Designing a minibinder for a PadR N-terminal domain

Let's begin with the surface our binder covers. On the target, the transcription regulator PadR N-terminal domain-containing protein, it is a mostly helical patch of aromatic and other nonpolar side chains, with several positive charges and some neighboring loop and strand. All structures and binding effects here are model predictions, and experiments might show otherwise.

Here is the target: MRSNNMKKCACRGSFLERFIQPSILLLLNEEPMHGFSILKRLYKSDIMDYSSIDPTGLYRTLKKMEEAGLLASRLETENPLQTKRIYEITQEGRICLVFWKSTLLDYMAKIERLANAIPDKIEDGM

And here is the starting binder, 89 residues long: GPQARALRLLRDTAAALTYLLVFLDRSDPRIFGKVKREAQVTGDDLGALFSKVMGNDGRLTDADVARLNRIARKTAELVSRAQKLKDAQ

A model of the two together, with the target as the first chain:
Amino acid sequence: MRSNNMKKCACRGSFLERFIQPSILLLLNEEPMHGFSILKRLYKSDIMDYSSIDPTGLYRTLKKMEEAGLLASRLETENPLQTKRIYEITQEGRICLVFWKSTLLDYMAKIERLANAIPDKIEDGM
Amino acid sequence: GPQARALRLLRDTAAALTYLLVFLDRSDPRIFGKVKREAQVTGDDLGALFSKVMGNDGRLTDADVARLNRIARKTAELVSRAQKLKDAQ
């Protein structure tokens, strides 16, 4: 049983890893790529800190996204000994990515309202 | 079990090789070029293995385990070589 997450305060921003799916769609909207390239691009991302992503979890996420119709994949080989699975975004995936933009902007507005409700200081007699 | 242990090795190897490749992308090719080329080839091999294993419902055959062990040993070698080159700077 893994409960070490209870030792980490969510106030340190750990929920930001929840945005991995729109990040995958954004990458594949640029170009098709195989899973290891996706992992490398996420690790290198300037937008989000994905340096702690579990590589096996990424592949399971890719499988779930393909099953949902957001991605398609094919086997491609330039070397018969090293067949690679190439992922690409589908039309449904592009539609989903656009919806993610609206969803993220809505989250930003709600997060801003919550942040504005938090006092800058905690003082007696507030 | 043996499958869980193999999957952990696959995960750890993928993480180590990915961090190495990110470092090498920004490295001086006059110093790190050979290690970078070998790391890229190893990355292609690992990517193919990942694809095969995930297409087999996350299960590794004996051949897959042997392939993984070779990739893991090569990755450790490349990390060590890159570290030695970095330390010499």
């Amino acid at each position: 049983m893994r409960s070490n997450n209870m030792k980490k305060c969510a106030c340190r921003g750990s929920f930001l890893e929840r945005f991995i799916q729109p990040s995958i769609l954004l990458l594949l909207n640029e170009e098709p790529m195989h899973g290891f390239s996706i992992l490398k691009r996420l690790y290198k991302s300037d937008i989000m800190d994905y340096s702690s992503i579990d590589p096996t979890g990424l592949y399971r996420t890719l499988k779930k996204m393909e099953e949902a119709g957001l991605l398609a994949s094919r086997l491609e080989t330039e070397n018969p000994l090293q067949t690679k699975r190439i992922y690409e975004i589908t039309q449904e995936g592009r539609i989903c990515l656009v919806f993610w933009k609206s969803t993220l902007l809505d989250y930003m507005a709600k997060i801003e309202r919550l942040a504005n409700a938090i006092p800058d200081k905690i003082e007696d007699g507030m | 079990g043996p499958q869980a242990r193999a999957l952990r090795l696959l995960r750890d190897t993928a993480a180590a090789l990915t961090y190495l490749l990110v470092f090498l992308d920004r490295s001086d090719p006059r110093i790190f070029g050979k290690v970078k080329r070998e790391a890229q080839v190893t990355g292609d091999d690992l990517g193919a293995l990942f694809s095969k294993v995930m297409g087999n419902d996350g299960r590794l055959t004996d051949a897959d385990v042997a392939r993984l062990n070779r990739i893991a040993r090569k990755t450790a070698e490349l990390v060590s070589r890159a570290q030695k080159l970095k330390d010499a700077q």

The binder's first helix lies against target residues including Phe36, Leu39, Tyr43 and Pro55. Its second helix also meets Phe36 and Pro55, and reaches the target's Thr56, Tyr59, Gln82 and Lys84. We make each mutant from the current lead, the best design so far, and compare the two.

1. A14R in the binder is expected to lower affinity for the target. Ala14, on the first helix, rests against the target's Pro55, and with arginine there the complex has no reliable predicted arrangement. We can infer that a spot suited to a methyl group has little room for a long, charged side chain. We keep alanine.

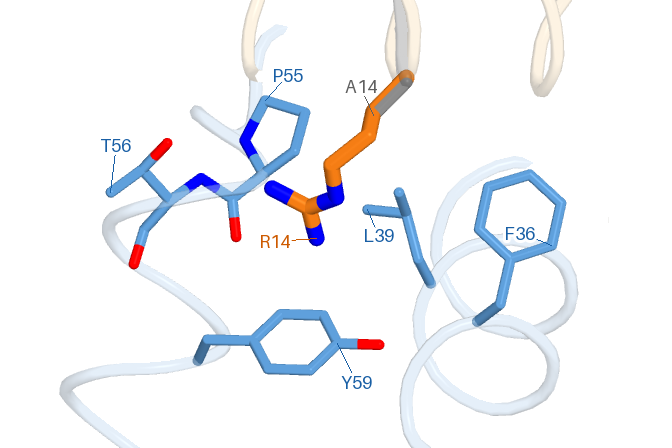
A14R laid onto the earlier design's pose, with the old side chain gray, the new one orange, and target Phe36, Leu39, Pro55, Thr56 and Tyr59 blue. Dashes in these pictures mark polar contacts in a single prediction; the text counts only contacts that most of the models share.

2. D25P raises a flag for a possible loss of predicted affinity. The binder's Asp25, also on the first helix, forms a salt bridge with target Lys44, while the mutant's placement is uncertain. Proline removes the charge and tends to disturb helices, so either effect could contribute. Aspartate stays.

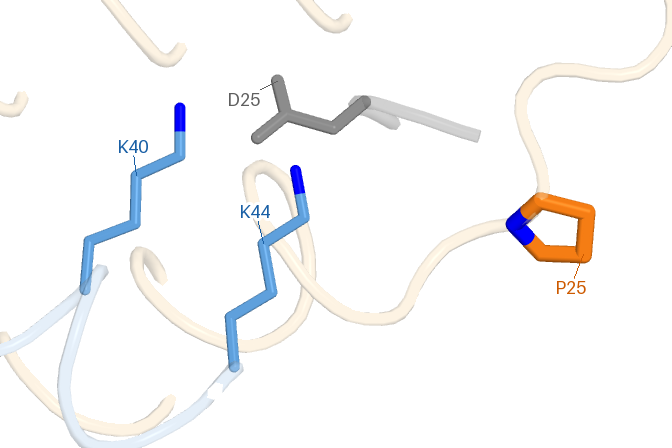
D25P laid onto the earlier design's pose, with target Lys40 and Lys44.

3. The computed verdict on V22D is reduced binding. Val22, in the binder's first helix, only grazes target Lys40 and Tyr43. You might expect an acid to suit a nearby lysine, but no trustworthy structure emerges to show such a pairing. Perhaps aspartate pays for shedding water beside the tyrosine ring. Valine stays.

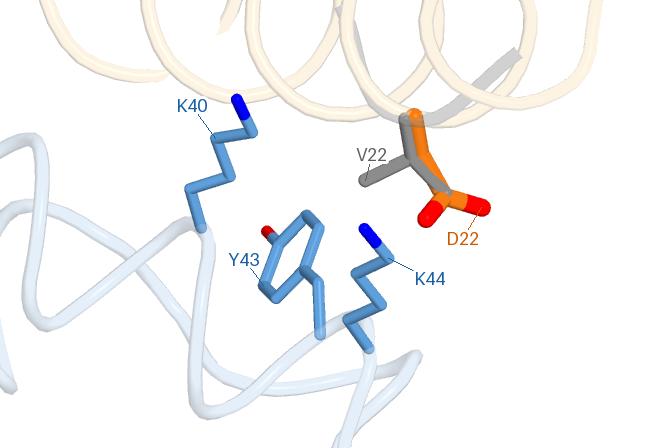
V22D overlaid on the earlier design's pose, with target Lys40, Tyr43 and Lys44.

4. With F50V, modelled binding deteriorates versus the current lead. Phe50 extends from the binder's second helix onto target Pro55, Thr56 and Tyr59, and the mutant cannot be placed with confidence. Valine is nonpolar too, but it is short and branches near the backbone, so it probably cannot span that patch. We set it aside.

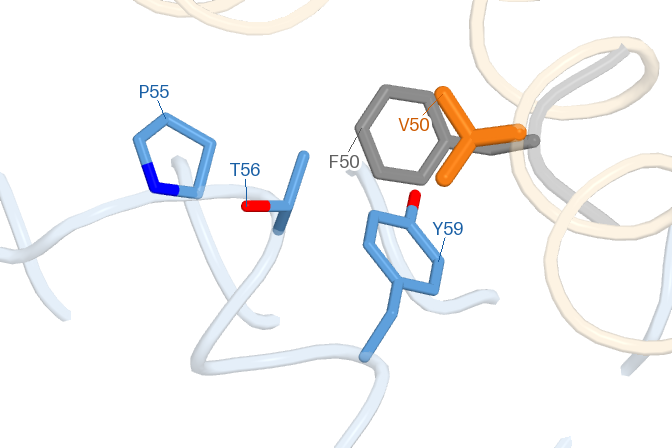
F50V with target Pro55, Thr56 and Tyr59.

5. Taken on its own, T18A appears to favor binding in the prediction. Thr18, in the binder's first helix, sits against target Leu39, Lys40 and Tyr43. Alanine keeps Leu39 and Tyr43 and exchanges Lys40 for Phe36. A smaller, helix-friendly residue with no hydroxyl to bury plausibly settles better on this largely nonpolar surface. This mutant becomes the current lead.

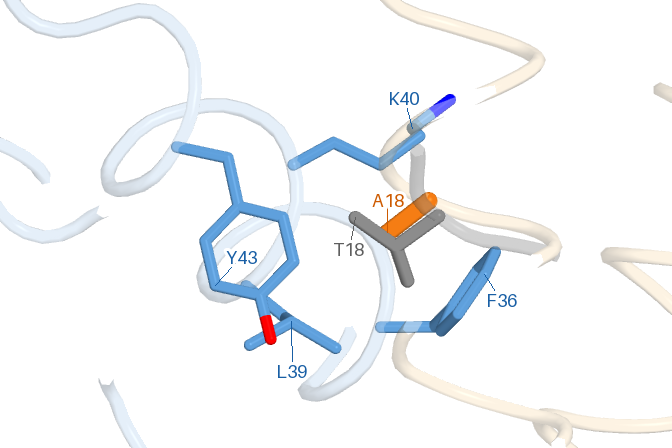
T18A with target Phe36, Leu39, Lys40 and Tyr43.

6. F50Q is expected to lower affinity sharply. We give up the binder ring that covers target Pro55, Thr56 and Tyr59, and get no dependable picture of the new complex. Glutamine has more reach than valine, but it ends in a polar amide, which likely finds too few hydrogen-bond partners there. The current lead stands.

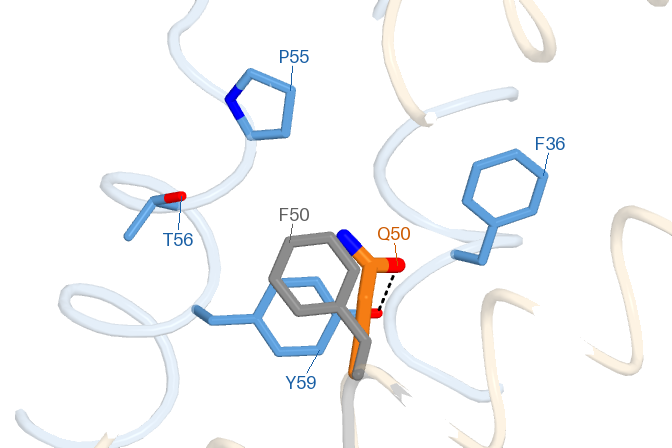
F50Q with target Phe36, Pro55, Thr56 and Tyr59.

7. The flag on F50H is a possible large loss of predicted affinity. Histidine offers a flat ring in place of the one lying on target Pro55, Thr56 and Tyr59, yet the binder's position becomes uncertain. Its ring is smaller and more polar, which suggests that ring shape alone does not satisfy this patch. We pass on it.

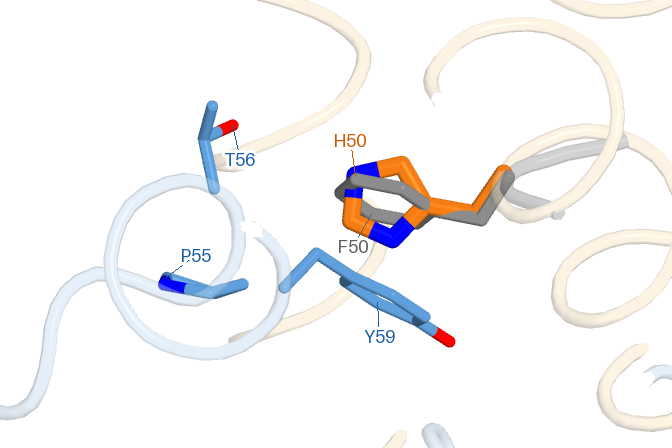
F50H with target Pro55, Thr56 and Tyr59.

8. The modelled verdict on G58E is improved binding. Gly58, in the loop after the binder's second helix, has no consistent contact with the target. Glutamate reaches out to form a salt bridge with target Arg60. That new charge pair is the likely source of the gain, and we carry G58E forward alongside T18A.

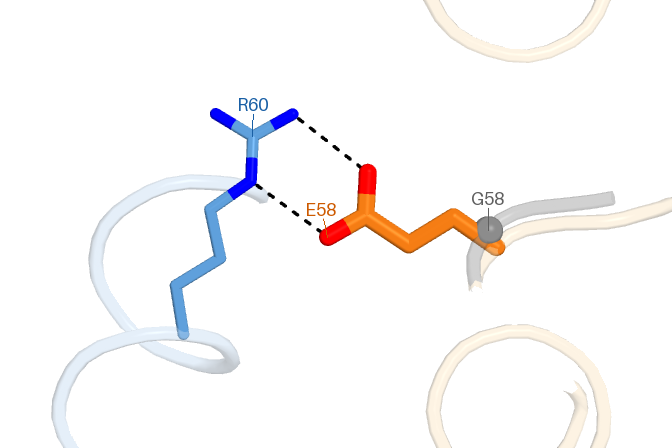
G58E with target Arg60.

9. With V41S, predicted binding holds about steady versus the current lead. Val41, on the binder's second helix, just brushes target Gln82, and serine does the same. With so little contact, it seems to matter little which of the two sits here. We stay with valine.

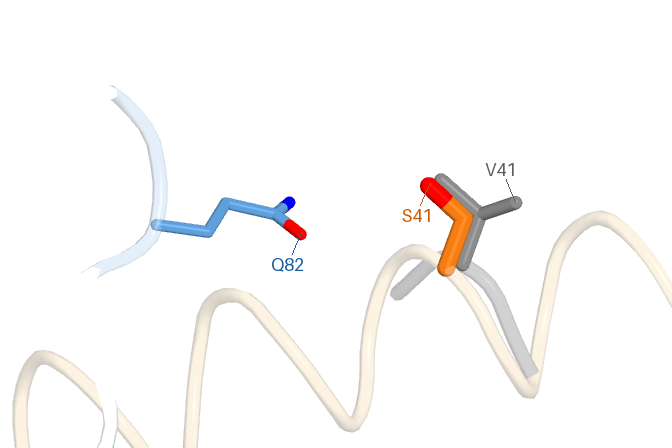
V41S with target Gln82.

10. By itself, F50R appears to strongly disfavor binding in the model. The binder's phenylalanine lies on target Pro55, Thr56 and Tyr59, whereas the arginine mutant finds no convincing fit. Arginine has ample length, but pressing its charged tip into a largely nonpolar contact is probably costly. We leave this change behind.

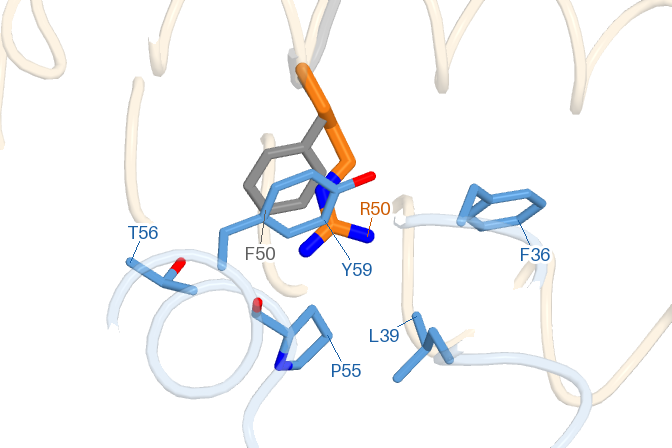
F50R laid onto the earlier design's pose, with target Phe36, Leu39, Pro55, Thr56 and Tyr59.

11. D25W is expected to lower affinity by a wide margin. In the current lead, the binder's Asp25 forms salt bridges with both Lys40 and Lys44 of the target. We cannot say where tryptophan would sit, but it is bulky and cannot form those bridges. Proline also removes the acid, so lost charge pairing is a reasonable shared explanation. We keep Asp25.

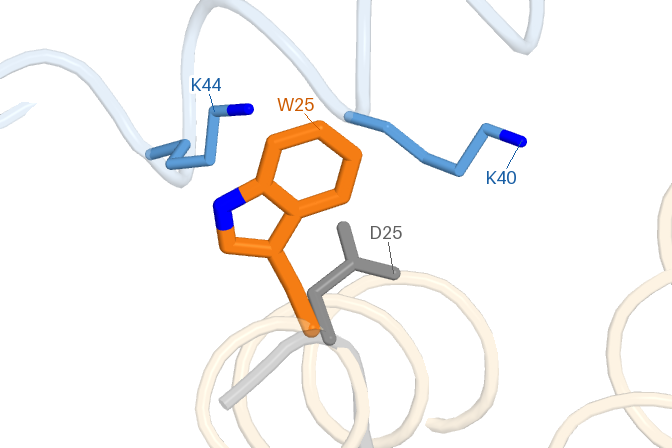
D25W with target Lys40 and Lys44.

12. F50M is flagged for a possible gain in predicted affinity. Methionine covers the same target residues as phenylalanine, namely Pro55, Thr56 and Tyr59, while the binder's Arg11 loses its contact with Pro55. Those contacts alone don't explain the gain. One reading is that methionine is longer than valine, less polar than glutamine, histidine or arginine, and more adaptable than a rigid phenyl ring. F50M joins the current lead.

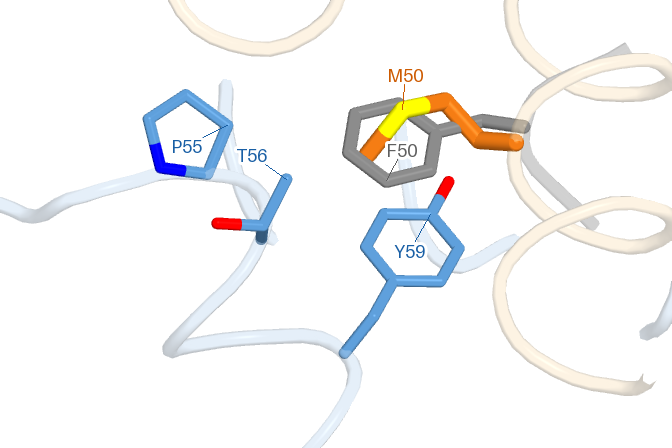
F50M with target Pro55, Thr56 and Tyr59.

13. For S51A, the computed verdict is reduced binding. The binder's Ser51, on the second helix, lightly touches target Tyr59 and Arg85, and alanine retains only the touch on Tyr59. Elsewhere, target Gln82 loses its packing with binder Ala48 and gains a hydrogen bond to the backbone of binder Val41. The hydroxyl may help seat this helix, though the contacts don't settle the cause. Serine stays.

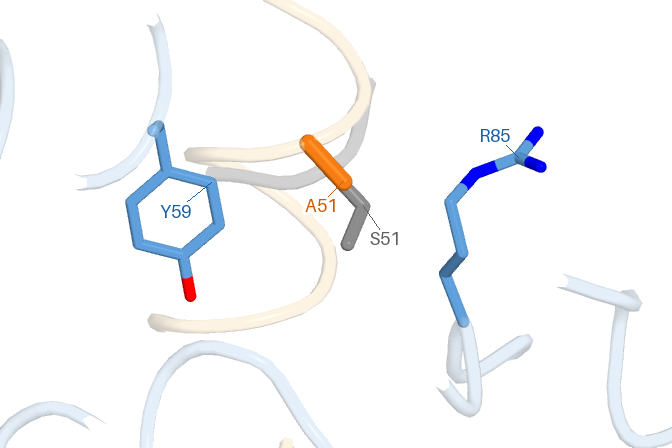
S51A in the binder, with target Tyr59 and Arg85.

14. Taken alone, Y19K appears to favor modelled binding. Tyr19, on the binder's first helix, leans on the target's Tyr43 and Ser51 and hydrogen-bonds to that serine's backbone. Lysine keeps the Tyr43 contact and the hydrogen bond, but no longer packs against the serine. Meanwhile, the backbone of binder Asp45 gains a hydrogen bond to target Gln82. Removing a bulky ring may let the binder settle differently, but that is a guess. We carry Y19K forward.

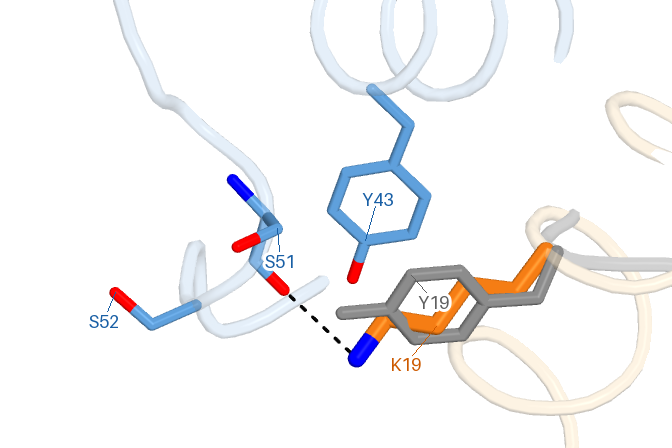
Y19K with target Tyr43, Ser51 and Ser52.

15. D45N is expected to leave affinity essentially intact. Asp45, in the binder's second helix, hydrogen-bonds to target Gln82 through its backbone, and asparagine also makes a hydrogen bond to Gln82. The link survives without the negative charge, which therefore seems dispensable here. The current lead keeps aspartate.

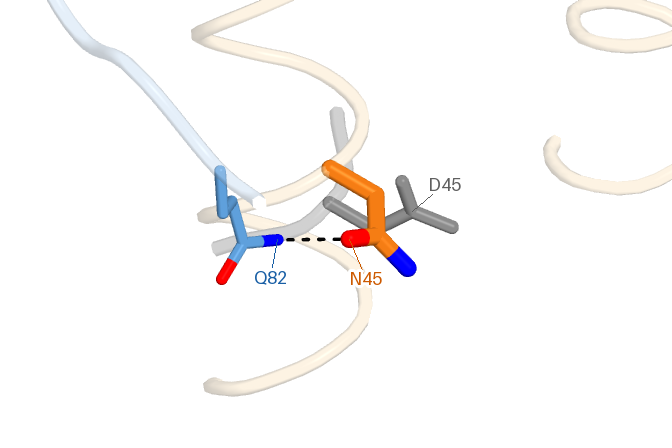
D45N with target Gln82.

16. With K19T, computed binding stays about level with the current lead. Threonine loses the lysine's hydrogen bond to the backbone of target Ser51 and only skims target Tyr43. The binder's Val22, however, shifts its packing from target Lys40 to Tyr43, which may compensate. So neither the positive charge nor that hydrogen bond looks essential at position 19. We retain lysine.

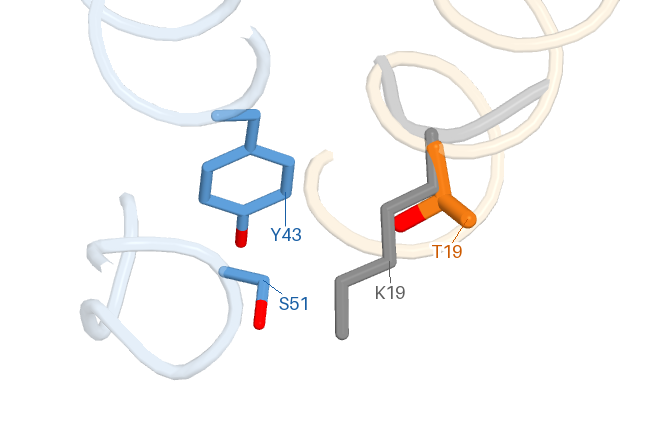
K19T with target Tyr43 and Ser51.

That brings us to the best design of the series. It carries T18A, Y19K, F50M and G58E, it is predicted to bind far better than the start, and its interface is modelled with confidence.

Here is its sequence: GPQARALRLLRDTAAALAKLLVFLDRSDPRIFGKVKREAQVTGDDLGALMSKVMGNDERLTDADVARLNRIARKTAELVSRAQKLKDAQ

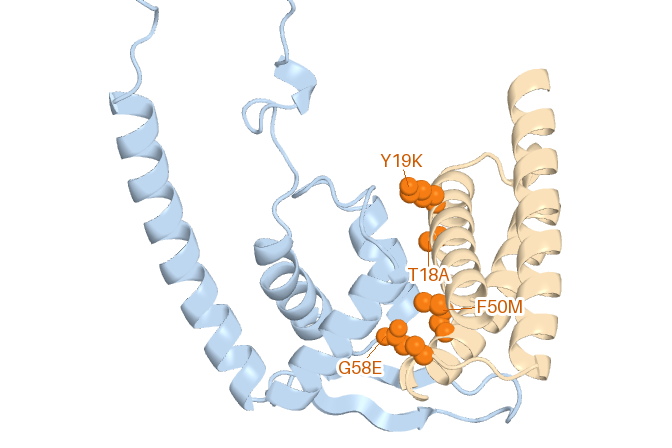
The whole final complex, with the target pale blue, the binder pale orange, and the side chains that differ from the start as orange spheres.

So what does this target want from a binder? On the binder's first helix, the predictions favor small side chains against the nonpolar surface: Ala14 on target Pro55, and Ala18 on target Phe36, Leu39 and Tyr43. On the second helix, they favor a long, nonpolar side chain at position 50, with methionine ahead of phenylalanine, to cover target Pro55, Thr56 and Tyr59. The binder's Leu17, Leu21 and Leu46 on target Phe36, and its Met54 on target Thr56 and Tyr59, extend this packing, although no mutant tests them.

Around that center, the predictions favor acids that can reach the target's positive charges, with binder Asp25 meeting Lys44 and binder Glu58 meeting Arg60. They prefer serine to alanine at binder position 51, and lysine to tyrosine at 19, where threonine does about as well as lysine. Binder positions 41 and 45 tolerate the changes tried.

As for what to avoid in the binder, the predictions argue against arginine at 14, aspartate at 22, and proline or tryptophan in place of the acid at 25. They also argue against a short side chain at 50, and strongly against a polar or charged one there.